Designing an antibody Fv against an M15 family metallopeptidase

The surface covered by this binder lay toward the N-terminal end of an M15 family metallopeptidase from Oceanospirillales. It included one helical stretch bearing arginines and leucines, another bearing polar and acidic side chains, the loop at the very start of the chain, and parts of several neighbouring loops.

Target sequence: MPYMFAGRSLLRMQGVHPILTQCATEALERSHYDMTIPWMGGCRTPEQQKEIFDRGASKADGVEKISNHQTGMALDIEPVGYNAKEPDRKYLASARNHFAQQMFNAFADMKARGNVPAGMSLHWGGLWGSTGWDKPHWELREQ

Starting Fv: VH: EVQLQESGAELMKPGASVKISCKATGYTYSEYDDEWIKQRPGHSLEWIGEIDLDYGEEYYNEKVKGKVTFTADASSNTAYMQLSSLTSEDSAVYYCARKYGSNIYWGQGTTLTVSS VL: DIELTQSPATLSVTPGDSVSLSCRASQSVDFLLHWYQQKSHESPRLLIKYANRSASGIPSRFSGSGSGTDFTLSINSVETEDFGVYFCQQVVGVPRTFGGGTKLDIK

Modelled complex:
Amino acid sequence: MPYMFAGRSLLRMQGVHPILTQCATEALERSHYDMTIPWMGGCRTPEQQKEIFDRGASKADGVEKISNHQTGMALDIEPVGYNAKEPDRKYLASARNHFAQQMFNAFADMKARGNVPAGMSLHWGGLWGSTGWDKPHWELREQ
Amino acid sequence: EVQLQESGAELMKPGASVKISCKATGYTYSEYDDEWIKQRPGHSLEWIGEIDLDYGEEYYNEKVKGKVTFTADASSNTAYMQLSSLTSEDSAVYYCARKYGSNIYWGQGTTLTVSS
Amino acid sequence: DIELTQSPATLSVTPGDSVSLSCRASQSVDFLLHWYQQKSHESPRLLIKYANRSASGIPSRFSGSGSGTDFTLSINSVETEDFGVYFCQQVVGVPRTFGGGTKLDIK
């Protein structure tokens, strides 16, 4: 059965680039795992970004260094249950990797339909560095 | 298997307050995102707002600000909506709704009648 | 607020007819629009999500199309169980808003 984002996730996607939100919703419809947009996972105000910077969760302070979340070019996506007290690491890894496959497949299909501007590309933080240090993070980049 | 059970019909006097509950059964915690919708006879559906049971984020339609308060008890999977300073304009059926998996589940509706 | 205008207000048909119901948004809602069916004395039922995707358990005679500001719910070969009121809902803005509804009546 195809999954859908909850109302709270749709609220958190306000201001996020339509191509990124469309890709995420199409990917979730194909996914074997239910997914959610975590708190502050969508578009952020400068105040919200400063709060995350002050906690040490980002290197962008929201003013001098702008996060891609502030421009609507980024979106965090997590498996349902990611924030459990005792998270199931195998479940989380499986869900994240499976969902990433659906994200790239959906993006490719959107490109084939002509829905993606030339030079725009999709990037996943789970492929960053040797460990994939930002596994929830998705972003669009323009060449 | 997922069911949303709302509290029963209410007959209230103007100026009173009422608290409507919405209890979910058939699933466990994950994302309890409870929405509330008003339907007056002869009117369309009106989104009242929603509450995120995890982080306590509350979103209200500006038109109901000051009249409506959301609360929740995550341990019992129950969301609450309180309406204050009731008038005849508050007479309506009130629904709760929640997404789970591939579907949106709706409560059976709570009929509120405010009469002088 | 984003206004949704549904037309027609009432549509009278004979079972077996095919119909189209319109929903127009006052500003773009991209693809983030749902369709609901409400039968007399019942709660709304999700029919179509994200403009063109069937909800779980919905008969294939229901389909949705459109994006941006213009949306259509199509019912191919209406059955007697389909009579009721149909609402569109946008899920982009705060507040969420519904259209005024289209009543599907037996002719």

All structures and binding changes described here were computed rather than measured, and reflect how a structure prediction model judged each variant's interface. Each step made one or more swaps in the template, meaning the best design up to that point. Binder residues carry the prefix VH or VL, and residues without a prefix belong to the target. Numbering runs sequentially along each chain and follows no antibody scheme.

1. VL Arg96 to Phe, in CDR-L3, gave a binder predicted to bind more loosely than the starting design. Neither version could be placed on the target with confidence, so no particular contact explained the effect of trading a flexible, positive side chain for a flat, nonpolar ring. The starting design stayed the template.

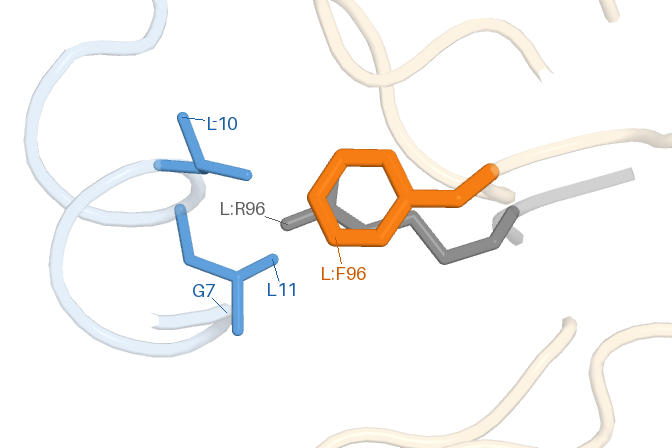
VL Arg96 to Phe, with the old side chain in gray, the new one in orange, and target residues Gly7, Leu10 and Leu11 in blue. Throughout, dashed lines are the polar contacts of just the one model drawn; the discussion ignores those that don't recur across predictions.

2. For the VH Tyr29 to Ser variant, the predicted affinity declined. This CDR-H1 swap kept a hydroxyl group but removed the aromatic ring. Losing surface for packing may have mattered, although without a reliable model of the complex that remained a guess. VH Tyr29 was retained.

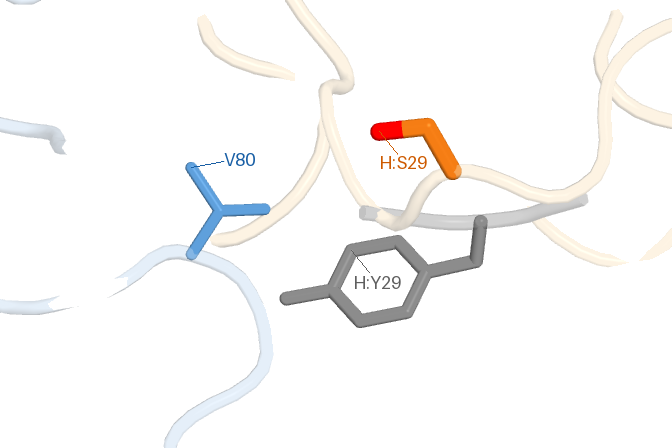
VH Tyr29 to Ser beside target Val80, with the old binder laid onto the new pose.

3. Versus the template, the VH Ser30 to Trp variant was predicted to be the weaker binder. Here a small polar residue in CDR-H1 became the bulkiest aromatic one. The binding orientation was uncertain both before and after, leaving no structural explanation, and the swap was dropped.

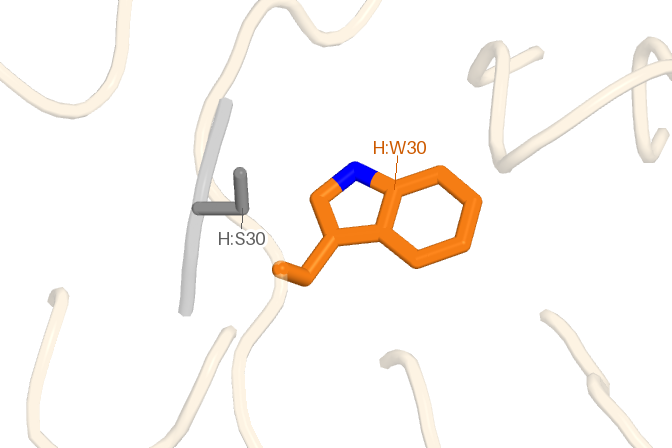
VH Ser30 to Trp, with the old binder laid onto the new pose and no target residue near enough to draw.

4. Next to the template, the VL Val94 to Thr variant was expected to bind the target better. The Fv now took up a well-defined position, in which this CDR-L3 residue formed a hydrogen bond with Gln14. Threonine has nearly the shape of valine but carries a hydroxyl in place of a methyl group, which plausibly made it a better neighbour for a glutamine amide. This variant became the template.

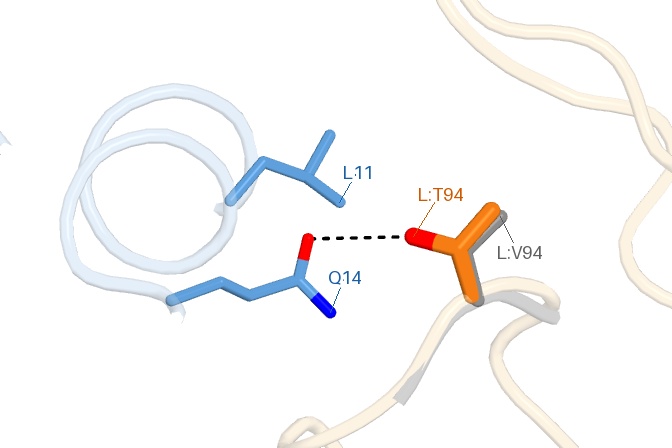
VL Val94 to Thr, shown with target Leu11 and Gln14.

5. After VH Asp52 to Thr and VL Ser56 to His, the binder was predicted to bind far more loosely. In the template, VH Asp52 in CDR-H2 lay against Arg8 and formed salt bridges with Arg8 and Arg12, whereas VL Ser56 in CDR-L2 only grazed Met1. The variant no longer had a dependable placement. Removing a negative charge beside those arginines seemed the likelier cause, but the swaps were not tested separately. Neither was kept.

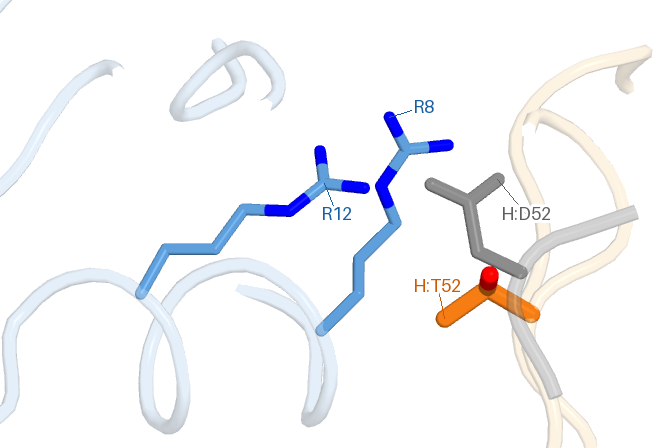
VH Asp52 to Thr, shown with target Arg8 and Arg12.

6. For VL Arg96 to Phe, now made alongside VL Thr94, the computed affinity declined. The arginine had been hydrogen bonded to the backbone of Gly7 and had rested against Leu11. With phenylalanine, the arrangement of the complex became uncertain. Its ring could not supply that hydrogen bond and apparently offered too little in return, so the template was unchanged.

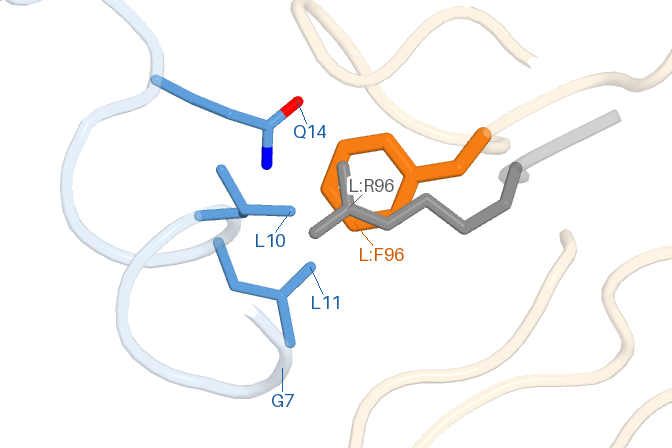
VL Arg96 to Phe, shown with target Gly7, Leu10, Leu11 and Gln14.

7. Compared with the template, the VL Arg96 to Trp variant was modelled as the stronger binder. Tryptophan gave up the bond to Gly7 but lay across Leu10, Leu11 and Gln14. Since phenylalanine had fared worse here, aromatic character alone was not enough, and the larger indole ring probably covered this patch more fully. Elsewhere, VH Ser102 gained hydrogen bonds to the backbone of Met1 and Pro2, and VL Phe31 met Thr21. The VH Glu57 salt bridge with Arg12, the VH Lys99 contact with Phe5 and the VL Val92 backbone bond to Gln14 were lost. VL Trp96 was carried forward.

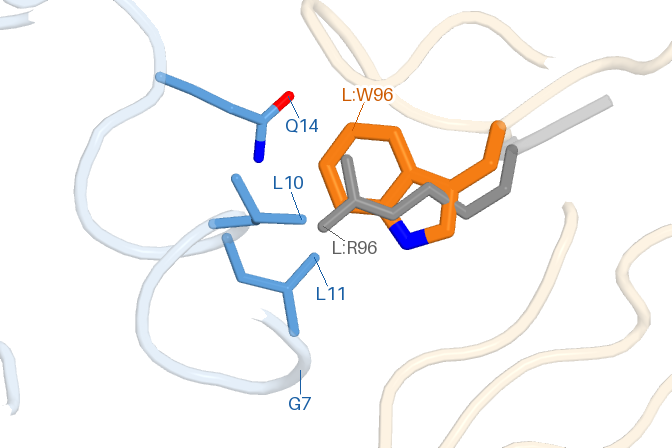
VL Arg96 to Trp, shown with target Gly7, Leu10, Leu11 and Gln14.

8. Next to the template, a variant combining VL Ser54 to Leu with VL Trp96 to Phe was predicted to bind much worse. VL Ser54, in CDR-L2, had made no lasting contact with the target, while VL Trp96 had covered Leu10, Leu11 and Gln14. The new variant could not be positioned reliably. Blaming the smaller ring fitted the earlier phenylalanine results, though the added leucine could also have contributed. Both swaps were discarded.

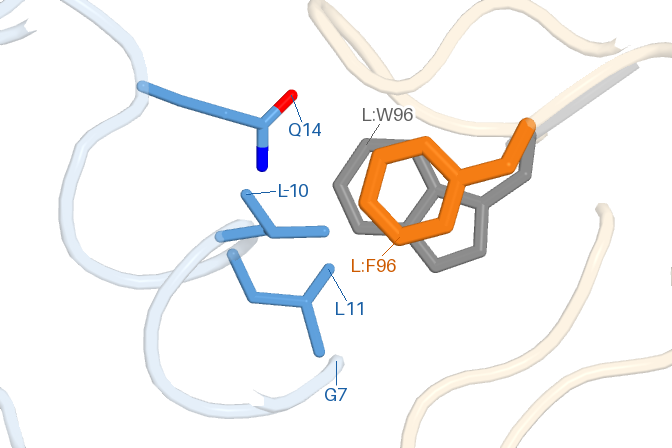
VL Trp96 to Phe, shown with target Gly7, Leu10, Leu11 and Gln14.

9. After VH Glu31 to Val and VL Gly93 to Ala, the binder was expected to bind about as before. In CDR-H1, the glutamate's salt bridge with Arg8 disappeared, and valine found no stable partner. In CDR-L3, glycine and alanine each only brushed Gln14. That salt bridge therefore looked dispensable, perhaps because other acidic binder residues lay near Arg8, although the swaps might also have offset each other. The template stayed as it was.

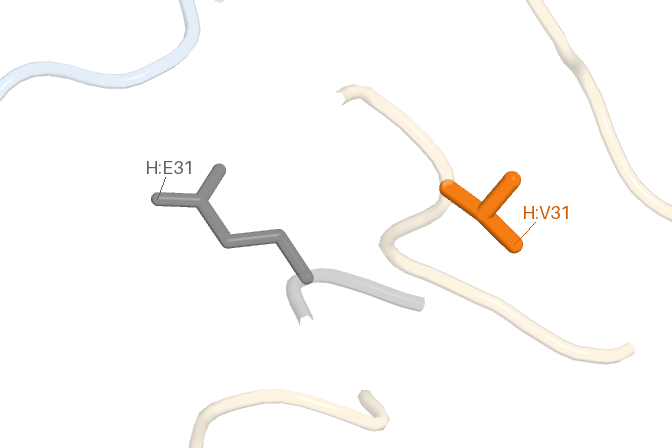
VH Glu31 to Val, with the old binder laid onto the new pose and no target residue near enough to draw.

10. For the VL Val92 to Ile variant, the predicted affinity held roughly steady. Both residues made only glancing contact with Gln14 from CDR-L3. Isoleucine's extra carbon presumably found no additional target surface to bury, and VL Val92 remained in the template.

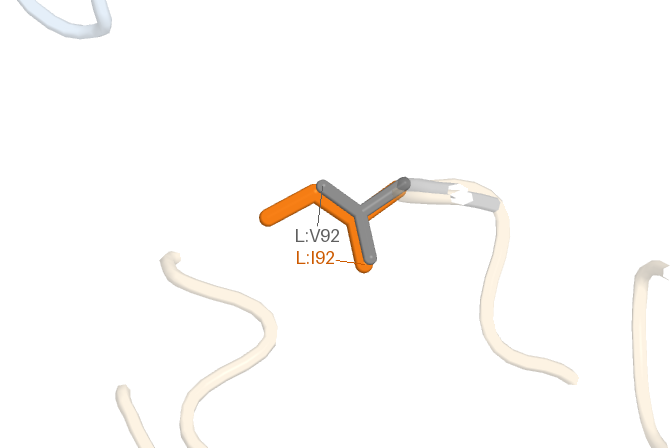
VL Val92 to Ile, with no target residue near enough to draw.

11. Versus the template, the VL Tyr50 to His variant was predicted to be the stronger binder. The tyrosine, in CDR-L2, had leaned on Met4 and Thr25 and hydrogen bonded to the backbone of Phe5. Histidine kept the Met4 contact and both touched and hydrogen bonded to Glu29. Its ring nitrogens can donate a hydrogen bond to a carboxylate, which may be why it suited this acidic spot. Nearby, VH Ser102 traded its bonds to the Met1 and Pro2 backbone for packing against Tyr3, VL Lys49 and VL Arg53 came against Pro2, and VH Lys99 lost its packing with Met4. This variant became the template.

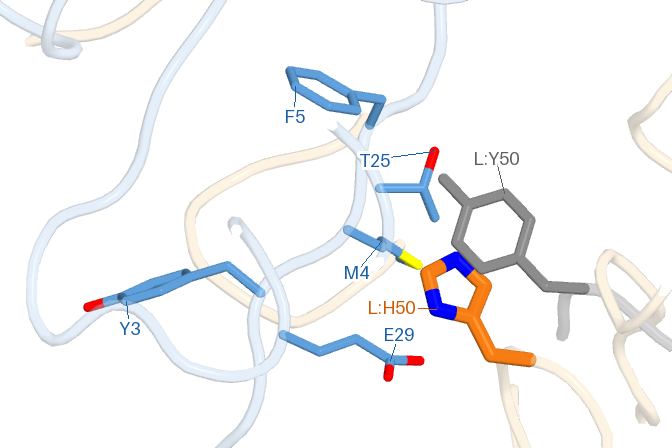
VL Tyr50 to His, shown with target Tyr3, Met4, Phe5, Thr25 and Glu29.

12. Next to the template, the VH Ile104 to Leu variant was computed to bind the target worse. Isoleucine in CDR-H3 had sat against Met4, which leucine scarcely reached, and the hydrogen bond between VH Glu31 and Thr36 also disappeared. These side chains have the same atoms but branch at different carbons, so the result suggested that shape mattered here as well as hydrophobicity. VH Ile104 was retained.

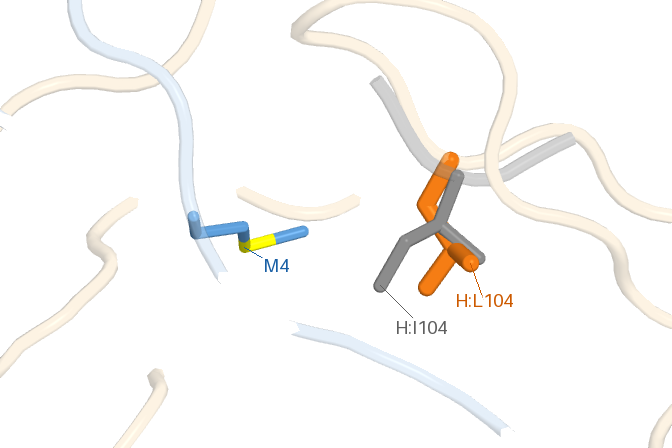
VH Ile104 to Leu, shown with target Met4.

13. After VH Asp52 to Glu and VL Asp30 to Asn, the binder was predicted to bind more tightly. The longer VH Glu52 still lay against Arg8 and paired with Arg12. It lost the salt bridge to Arg8, but VH Asp33 gained one. In CDR-L1, where aspartate had lacked a consistent contact, VL Asn30 touched and hydrogen bonded to Gln22. VL Phe31 also reached Gln22 and VL His50 reached Thr25, while VH Tyr29 lost contact with Gly81 and VH Glu57 lost its hydrogen bond to Trp39. Keeping an acid by the arginines while removing one near the acidic helix made chemical sense, but neither swap could be credited alone. Both were carried forward.

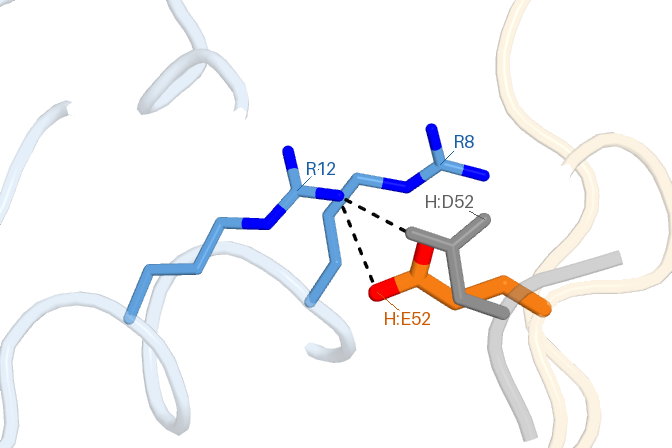
VH Asp52 to Glu, shown with target Arg8 and Arg12.

14. For the VL His50 to Tyr variant, the modelled affinity declined. Tyrosine kept the contacts with Met4 and Thr25 and restored the bond to the Phe5 backbone, but no longer engaged Glu29. Packing appeared between VH Lys99 and Met4, VL Asn30 and Pro18, and VL Phe31 and Thr21. Against that, VL Asn30 lost its hydrogen bond to Gln22, VH Ser102 left Tyr3, and VL Phe31 left Glu26. Histidine had now been preferred in both directions, supporting the inference that engaging Glu29 was useful. The template kept VL His50.

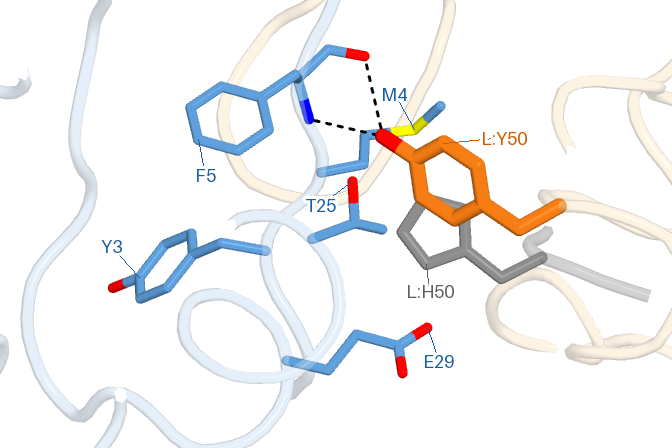
VL His50 to Tyr, shown with target Tyr3, Met4, Phe5, Thr25 and Glu29.

The best design overall came from step 13. It carried VH Asp52 to Glu, VL Asp30 to Asn, VL Tyr50 to His, VL Val94 to Thr and VL Arg96 to Trp. Its interface was modelled with confidence, and it was predicted to bind far better than the start.

Final Fv: VH: EVQLQESGAELMKPGASVKISCKATGYTYSEYDDEWIKQRPGHSLEWIGEIELDYGEEYYNEKVKGKVTFTADASSNTAYMQLSSLTSEDSAVYYCARKYGSNIYWGQGTTLTVSS VL: DIELTQSPATLSVTPGDSVSLSCRASQSVNFLLHWYQQKSHESPRLLIKHANRSASGIPSRFSGSGSGTDFTLSINSVETEDFGVYFCQQVVGTPWTFGGGTKLDIK

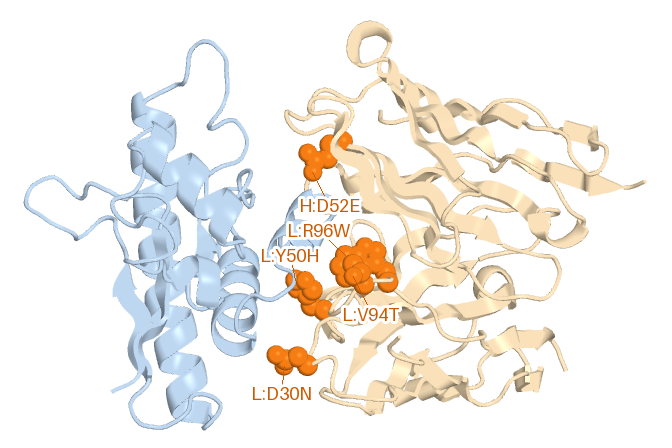
The whole final complex, with the target in pale blue, the binder in pale orange, and side chains that differ from the start as orange spheres.

Around Leu10, Leu11 and Gln14, the predictions favored the broad ring of VL Trp96 together with the small, polar VL Thr94. In the final model that threonine bonded to Gln14 through its backbone, so its benefit could not be assigned simply to its hydroxyl. Opposite Arg8 and Arg12, the favored design placed acids, with VH Asp33, VH Glu52 and VH Asp54 supplying salt bridges. Along the helix from Gln22 to Glu29, it offered hydrogen bond donors in VL His50 and VL Asn30, the latter tested only in a pair, and a positive charge in VL Arg53. Against Met4, it used the branched, nonpolar VH Ile104.

The predictions disfavored phenylalanine at VL 96, tyrosine at VL 50 and leucine at VH 104. On less direct evidence, they also argued against removing the acid at VH 52, shrinking VH Tyr29 to serine or enlarging VH Ser30 to tryptophan.